User: What surface does this nanobody cover on its target, a UspA domain-containing protein from flowering plants?
Target: MAAAPAQQKMMVAIDDSECSQYALEWALRNLAPGRLVLLTVQPYAPLGYIPAAAGSPLGPSVVSPELIRSVTEHQRQLAQALVDKAKAICADHGVDAETIIEVGEPKETICEAAEKLNVDLLILGSHSRGPIQRFFLGSVSNYCTHHAKCPVLVVKKKE
Starting nanobody: QVQLQESGGGLVQPGGSLRLSCTASESVDSTYTLGWYRQISGKERELVARIIVSVGKLDYSDSVKGRFTITRDNTKNTVYLQMNSLKRGDTAVYYCNALIAIGKIVQDIWGQGTQVTVSS

The two are predicted to dock like this:
Amino acid sequence: MAAAPAQQKMMVAIDDSECSQYALEWALRNLAPGRLVLLTVQPYAPLGYIPAAAGSPLGPSVVSPELIRSVTEHQRQLAQALVDKAKAICADHGVDAETIIEVGEPKETICEAAEKLNVDLLILGSHSRGPIQRFFLGSVSNYCTHHAKCPVLVVKKKE
Amino acid sequence: QVQLQESGGGLVQPGGSLRLSCTASESVDSTYTLGWYRQISGKERELVARIIVSVGKLDYSDSVKGRFTITRDNTKNTVYLQMNSLKRGDTAVYYCNALIAIGKIVQDIWGQGTQVTVSS
Repeated sequence: MAAAPAQQKMMVAIDDSECSQYALEWALRNLAPGRLVLLTVQPYAPLGYIPAAAGSPLGPSVVSPELIRSVTEHQRQLAQALVDKAKAICADHGVDAETIIEVGEPKETICEAAEKLNVDLLILGSHSRGPIQRFFLGSVSNYCTHHAKCPVLVVKKKE
Repeated sequence: QVQLQESGGGLVQPGGSLRLSCTASESVDSTYTLGWYRQISGKERELVARIIVSVGKLDYSDSVKGRFTITRDNTKNTVYLQMNSLKRGDTAVYYCNALIAIGKIVQDIWGQGTQVTVSS
């Protein structure tokens, strides 16, 4: 019967990286969020992303509609599996997280979702492992610390 | 800039009690966690007790459960650590810690520490 907890909506942006999973687990252990949203962002249709099409002399714009639909559905299935895994991690900590899959440019879409949903704290993982990834503070985390309308917590895994 | 000031440390006999206080220098927009850590000489800083504000959860390290109590007085921007049944192994520098936001900036703020010595 302690004082009623403050109602804070927290959002964790999720991708398939170890650093995003670390950030999620850190937030569950250290912040015990009462209301949690898990967001992942699927990139736009992958015309320029498909390596075979990108390496073609004709470029990605010649990719067939059927191939585009197949790649898009595969990406959606991967996104769904990602949020399902993250939701299961939250359930292990007693948190029934809301899951959201958006389509767009990750850094802008994450900030826009946080604003649209009136998020009180945006939580991001940071790529601080390895020589190459050490200098990628993550274009997402760098962008969001400068552009989000709410506080942003960047969680770094110590090596 | 928010500063945390600890007080209440000192020398005490085994079995004795102390109450630590930590006061923030100014109001903050959001508080996520408040707590106490300690550094036993030659060891890394470790959690003693904290309040996870979102759900009002109190975390205690196993070594202090049942002996230490953390409480908060929001009207005075103060958090307390009541330490009972003190043991020689509780000798350490005790640090107040807060995870807070001022505007869009999330800060992990630490006090300068207060020495607690349990000795006969």

Expert: It covers a patch spanning the target's Gln8, the helix end and loop from Arg29 to Ala32, Leu121 on a strand, and the loop from Ala148 to Pro151. All structures and binding effects here are computed, not measured. Numbering runs sequentially along each chain, with no antibody scheme. Every mutation is in the binder, and each trial is compared with the reference, the best design so far.

User: The first trial changes tyrosine 32 to isoleucine in CDR1 and valine 55 to isoleucine in CDR2. Is that beneficial, detrimental or neutral?

Expert: Detrimental, by prediction. In the starting design, Tyr32 rests against the target's Gln8 and Leu121, while Val55 only grazes its Ala32. The variant has no reliable pose. Losing the aromatic ring may be the cost, but the two mutations cannot be separated.

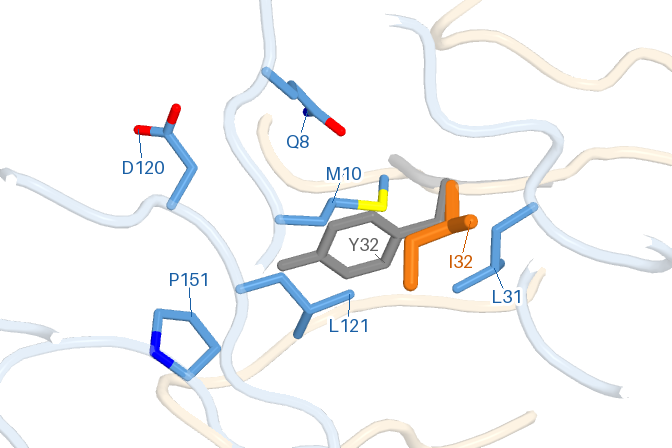
Tyrosine 32 to isoleucine, overlaid on the earlier pose, with the old side chain gray, the new one orange, and target residues including Gln8 and Leu121 blue. Only one of the repeated predictions is pictured each time, with dashes for its possible hydrogen bonds; some don't hold up in repeat predictions, and the text doesn't count them.

User: Does glycine 56 to proline in CDR2, with leucine 99 to phenylalanine in CDR3, compromise binding?

Expert: Yes, it is predicted to. Gly56 has no lasting target contact, and Leu99 just brushes the target's Trp26 and Leu31. The variant's placement is uncertain. Proline may restrict the loop or phenylalanine may crowd its neighbors, but such sparse contacts settle nothing.

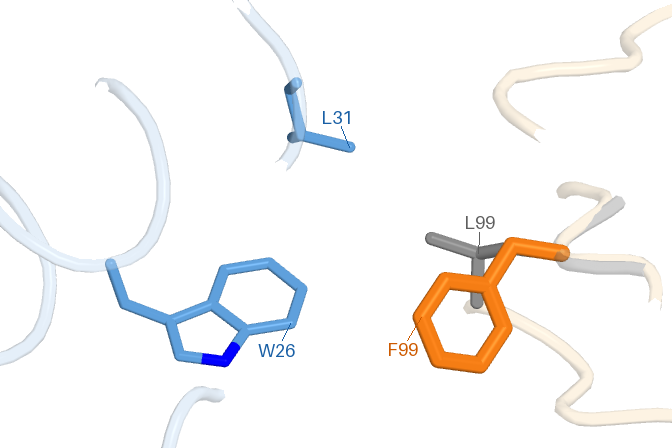
Leucine 99 to phenylalanine, overlaid on the earlier pose near the target's Trp26 and Leu31.

User: Would a variant with serine 30 to arginine in CDR1 and valine 55 to threonine outcompete the reference?

Expert: Yes, the predictions suggest it would. Ser30 hardly reaches the target's Gln8, whereas Arg30 lies against its Asp120 and Pro151 and forms a salt bridge with Asp120. The binder's Tyr32 also gains a hydrogen bond to that aspartate's backbone. Thr55 only skims the target's Gln7 and Ala32 to Gly34. The charge pair is the likelier explanation, though it is not tested alone. Both mutations enter the reference.

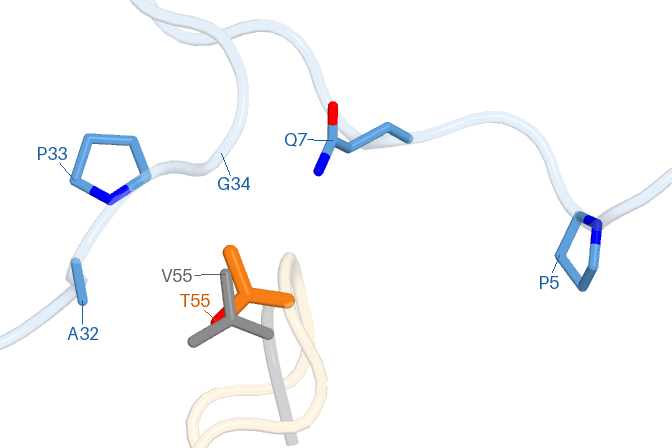
Valine 55 to threonine beside the target's Gln7, Ala32, Pro33 and Gly34.

User: How would you label lysine 104 to methionine, in CDR3?

Expert: Strongly detrimental in the predictions. Lys104 hydrogen bonds to the backbone of the target's Ala148 and leans on Ala148 and Lys149. With methionine, no dependable pose emerges. It is similarly long but lacks the charged amine, which suggests that this loop needs a hydrogen bond donor as well as packing.

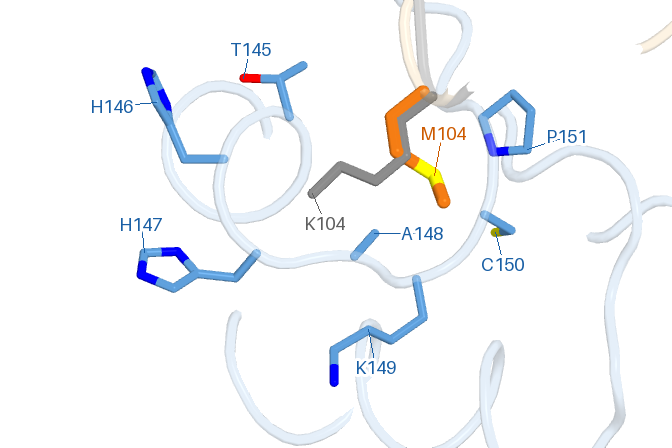
Lysine 104 to methionine beside the target's Ala148 and Lys149.

User: Does arginine 30 to tryptophan weaken binding?

Expert: Yes, severely, according to the modelling. Arg30 supplies the salt bridge to the target's Asp120 and contact with its Pro151, and the tryptophan variant cannot be placed with confidence. A rigid, neutral ring seems a poor substitute for a flexible, positive side chain beside an acid.

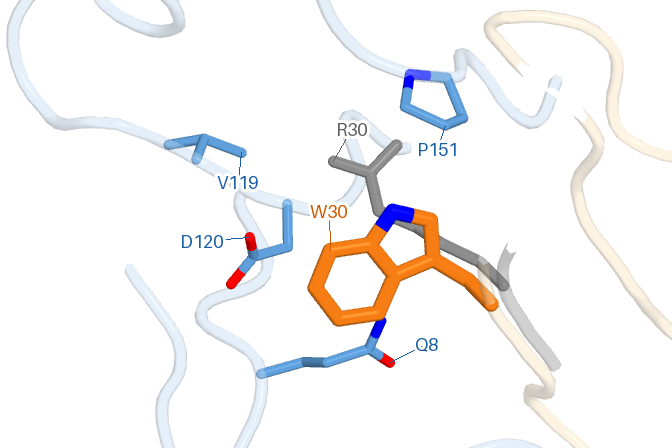
Arginine 30 to tryptophan near the target's Asp120 and Pro151.

User: Would tyrosine 32 to phenylalanine plus lysine 104 to aspartate beat the reference for the target?

Expert: No, it is expected to lose. Tyr32's bond to the target's Asp120 backbone and Lys104's to its Ala148 backbone both disappear, and the binder adopts a different pose. Phe32 now meets the target's Leu67, Ser70, Val71 and His74, while Asp104 forms a salt bridge with its Arg129. Removing two hydrogen bond donors plausibly undermines the original site, and the new contacts do not compensate.

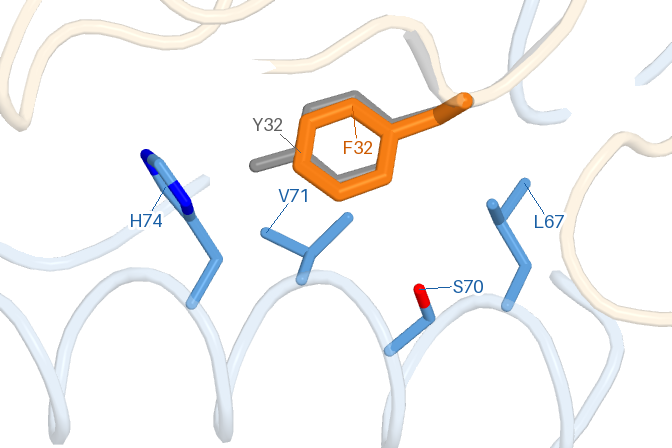
Tyrosine 32 to phenylalanine, with the old binder overlaid on the new pose by the target's Leu67, Ser70, Val71 and His74.

User: Is threonine 33 to valine, in CDR1, beneficial, detrimental or neutral?

Expert: Beneficial, as computed. Both side chains only lightly touch the target's Asn30 and Leu31, so direct contacts explain little. Elsewhere, the binder's Arg30 gains a hydrogen bond to the target's Asp120 backbone, Tyr32 settles against its Gln8, and Ser54 bonds to its Gly34 backbone. Swapping a hydroxyl for a methyl of similar size may seat the binder better beside the leucine. Val33 joins the reference.

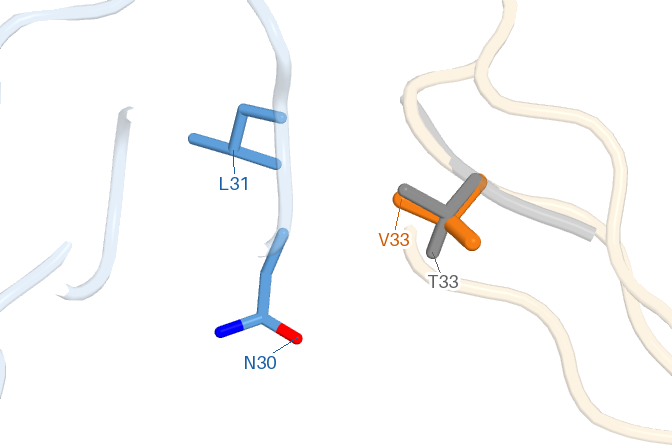
Threonine 33 to valine near the target's Asn30 and Leu31.

User: Do arginine 30 to isoleucine, valine 33 to histidine and, in CDR2, serine 54 to isoleucine together compromise binding?

Expert: Yes, the predicted loss is large, and no convincing pose remains. Isoleucine side chains can reproduce neither Arg30's salt bridge to the target's Asp120 nor Ser54's bond to its Gly34 backbone. Histidine also brings polar bulk near the target's Leu31. Any of the three could contribute.

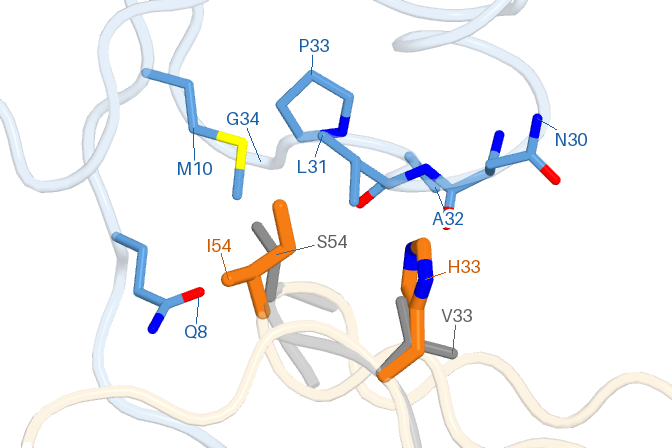
Serine 54 to isoleucine and valine 33 to histidine, overlaid on the earlier pose along the target's Asn30 to Gly34.

User: Would tyrosine 32 to leucine, alone, outcompete the reference?

Expert: No, it is predicted to lose badly. Tyr32 contacts the target's Gln8 and Leu121 and bonds to its Asp120 backbone, whereas the leucine variant has no trustworthy pose. This isolates the tyrosine's importance. Hydrophobicity is apparently insufficient, and the ring and hydroxyl probably work together.

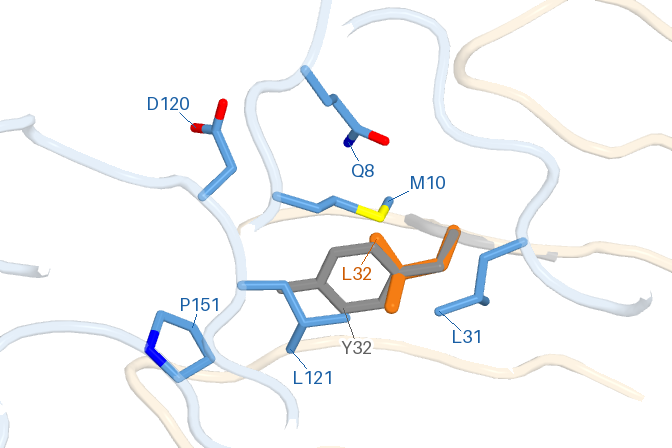
Tyrosine 32 to leucine, overlaid on the earlier pose near the target's Gln8, Asp120 and Leu121.

User: Which label fits valine 33 to leucine with threonine 55 to tyrosine?

Expert: Strongly detrimental, the modelling says. Leu33 makes fuller contact with the target's Leu31 than valine does, but Tyr55, like threonine, only grazes the target's loop around Ala32 and Gly34. The binder's Ser54 loses its bond to the Gly34 backbone. Extra bulk at either position may push CDR2 out of place.

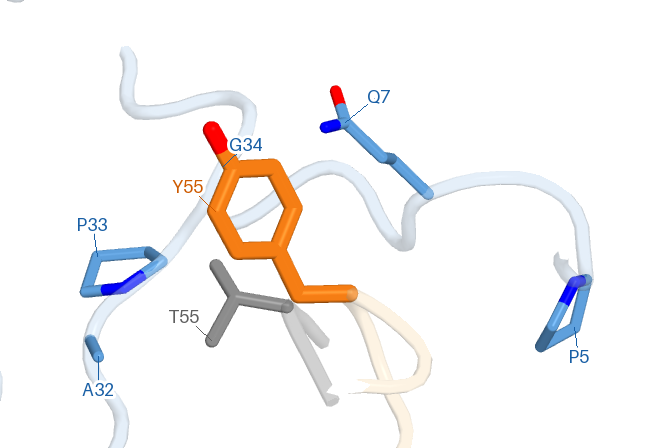
Threonine 55 to tyrosine beside the target's Ala32, Pro33 and Gly34.

User: Does isoleucine 52 to proline in CDR2, with alanine 101 to serine in CDR3, compromise binding?

Expert: No, it is a predicted improvement. Pro52 keeps isoleucine's contact with the target's Ala32 but gives up Leu31, and Ser101 sits on the target's Pro151 as alanine does. The binder's Ser54 gains contact with the target's Pro33, and Thr55 bonds to its Ala32 backbone, although Arg30 loses its backbone bond to Asp120. Proline may shape CDR2 to follow the target's loop, but neither mutation is isolated. Both carry forward.

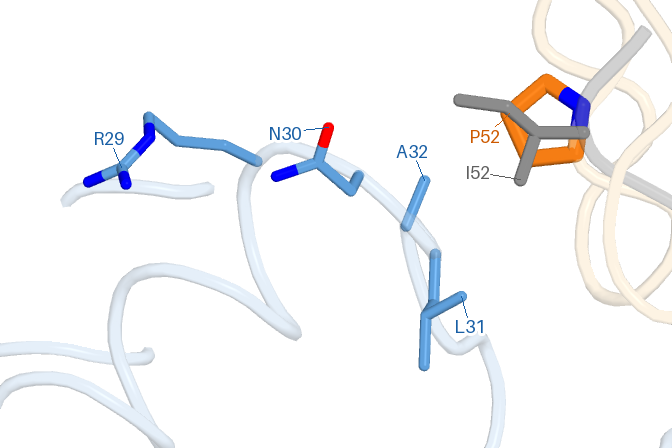
Isoleucine 52 to proline near the target's Leu31 and Ala32.

User: Would three CDR3 mutations, serine 101 to isoleucine, lysine 104 to tyrosine and valine 106 to tyrosine, outcompete the reference?

Expert: No, the variant is expected to fall far behind. Ser101 and Val106 both rest on the target's Pro151, and Lys104 bonds to its Ala148 backbone. With the replacements, the pose is unresolved. Crowding around the proline and loss of the lysine's amine are both plausible causes.

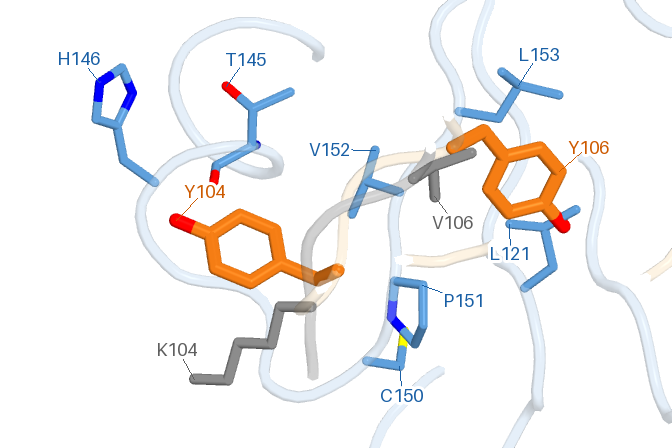
Lysine 104 to tyrosine and valine 106 to tyrosine, overlaid on the earlier pose around the target's Cys150, Pro151 and Leu153.

User: How do you classify tyrosine 32 to arginine with serine 54 to aspartate?

Expert: As strongly detrimental in the predictions. Tyr32 bridges the target's Gln8, Asp120 and Leu121, while Ser54 touches its Pro33 and hydrogen bonds with Gln7 and the Gly34 backbone. The variant finds no reliable placement. Charge may be unwelcome at either spot: arginine would face a hydrophobic leucine, and aspartate's side chain cannot donate a hydrogen bond.

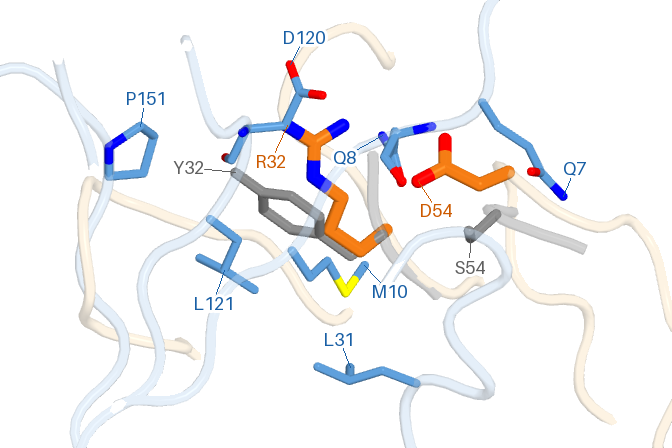
Serine 54 to aspartate and tyrosine 32 to arginine, overlaid on the earlier pose near the target's Gln7, Gln8, Asp120 and Leu121.

User: Does arginine 30 to glutamine with lysine 104 to glycine hurt binding?

Expert: Yes, the computed penalty is large. Gln30 hydrogen bonds to the target's Gln8 and Asp120, but lacks the salt bridge and the Pro151 contact. Gly104 loses the bond to the target's Ala148 and merely brushes its Cys150 and Pro151. The new neutral hydrogen bonds apparently cannot offset losing both long, positive side chains.

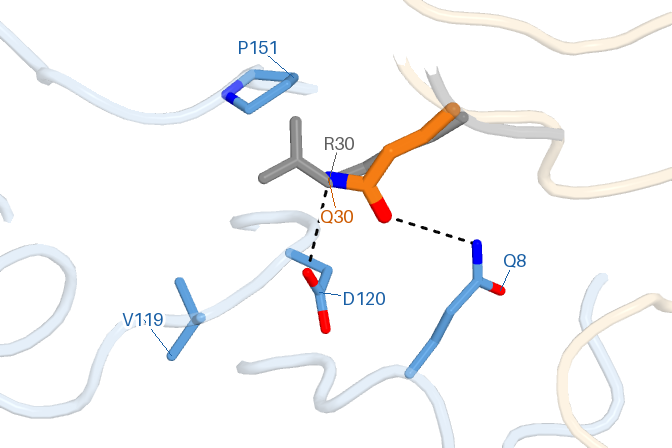
Arginine 30 to glutamine beside the target's Gln8, Asp120 and Pro151.

User: Would serine 54 to glycine with valine 106 to leucine win against the reference?

Expert: No, it is predicted to lose by a wide margin. Leu106 reaches beyond the target's Pro151 to Leu121 and Leu153, but the pose shifts and the binder's Arg30 comes off Pro151. Gly54 loses serine's bonds to the target's Gln7 and Gly34 and its contact with Pro33. Either mutation could be responsible, and broader hydrophobic contact does not rescue the pair.

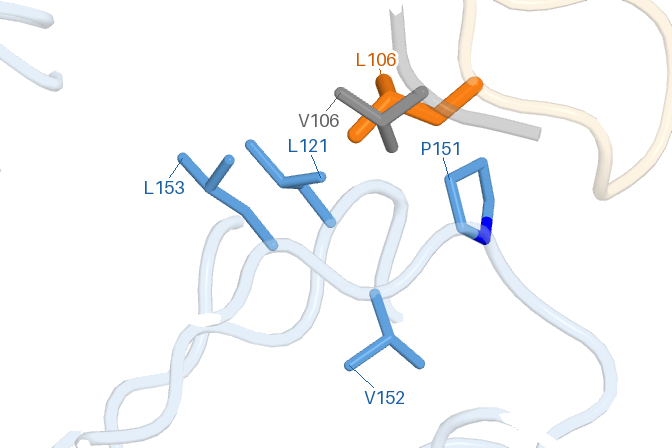
Valine 106 to leucine among the target's Leu121, Pro151 and Leu153.

User: What label goes to valine 33 to isoleucine, serine 101 to isoleucine and valine 106 to asparagine together?

Expert: Strongly detrimental, as modelled. In the reference, Val33 now nestles against the target's Leu31, and Ser101 and Val106 against its Pro151. The variant yields no credible pose. The isoleucines may be too large, or asparagine too polar for this hydrophobic patch.

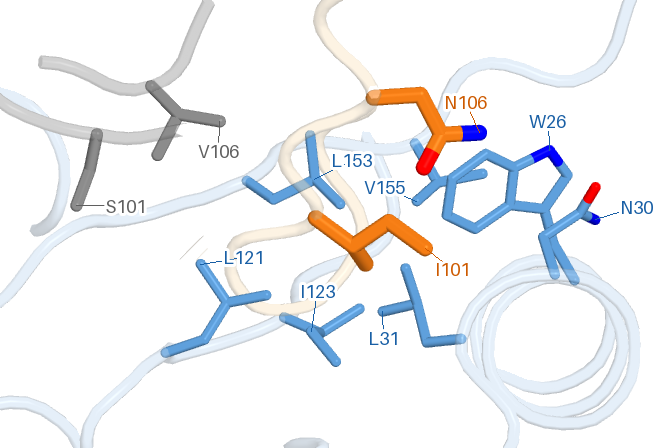
Valine 106 to asparagine and serine 101 to isoleucine, overlaid on the earlier pose near the target's Leu31, Leu121 and Leu153.

User: Do proline 52 to phenylalanine, serine 101 to alanine and, in CDR3, aspartate 108 to asparagine compromise binding?

Expert: No, they improve predicted binding. Pro52 contacts only the target's Ala32, while Phe52 spreads across its Asn30, Leu31 and Ala32. The restored Ala101 keeps the contact with the target's Pro151, and neither residue at binder position 108 steadily touches the target. The ring's wider coverage is the most visible explanation, though the gain belongs to the set. All three enter the reference.

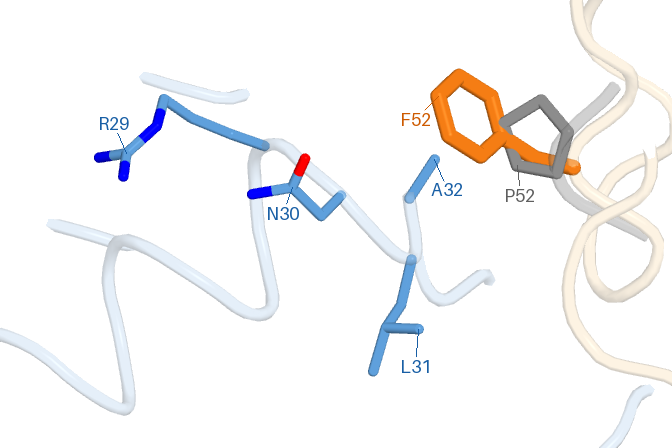
Proline 52 to phenylalanine beside the target's Asn30, Leu31 and Ala32.

User: Which design is best overall?

Expert: This latest reference, which has a confidently modelled interface and is predicted to bind far better than the start. It differs from the start at Arg30, Val33, Phe52, Thr55 and Asn108.
Final nanobody: QVQLQESGGGLVQPGGSLRLSCTASESVDRTYVLGWYRQISGKERELVARIFVSTGKLDYSDSVKGRFTITRDNTKNTVYLQMNSLKRGDTAVYYCNALIAIGKIVQNIWGQGTQVTVSS

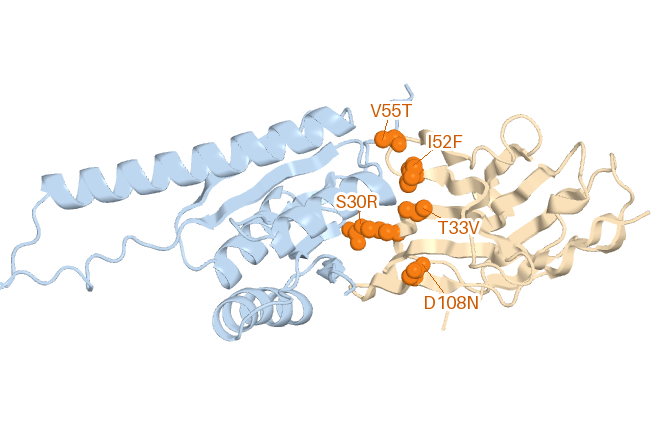
The whole final complex, with the target pale blue, the binder pale orange and side chains that differ from the start as orange spheres.

User: What does this target want from a binder?

Expert: The predictions favor three polar anchors on the binder: Arg30 pairing with the target's Asp120, Tyr32 covering its Gln8 and Leu121 while bonding to the Asp120 backbone, and Lys104 reaching its Ala148 backbone. Replacing any one alone brings a large predicted loss.

Along the target's Asn30 to Gly34, they favor a compact, hydrophobic Val33 against Leu31, a covering ring at Phe52, and a small, polar Ser54 bonding to the Gly34 backbone, with the unmutated Arg50 bonding to Asn30. Against the target's Pro151, they favor alanine or serine at binder position 101 and valine at 106. The preferences at 52, 54, 101 and 106 are less certain because they come from combined mutations.

The predictions argue against removing the anchors' charges or hydrogen bond donors and, more tentatively, against adding bulk at binder positions 33, 54, 55, 101 and 106. Extra hydrophobic contact appears worthwhile only when the polar anchors and the pose are preserved.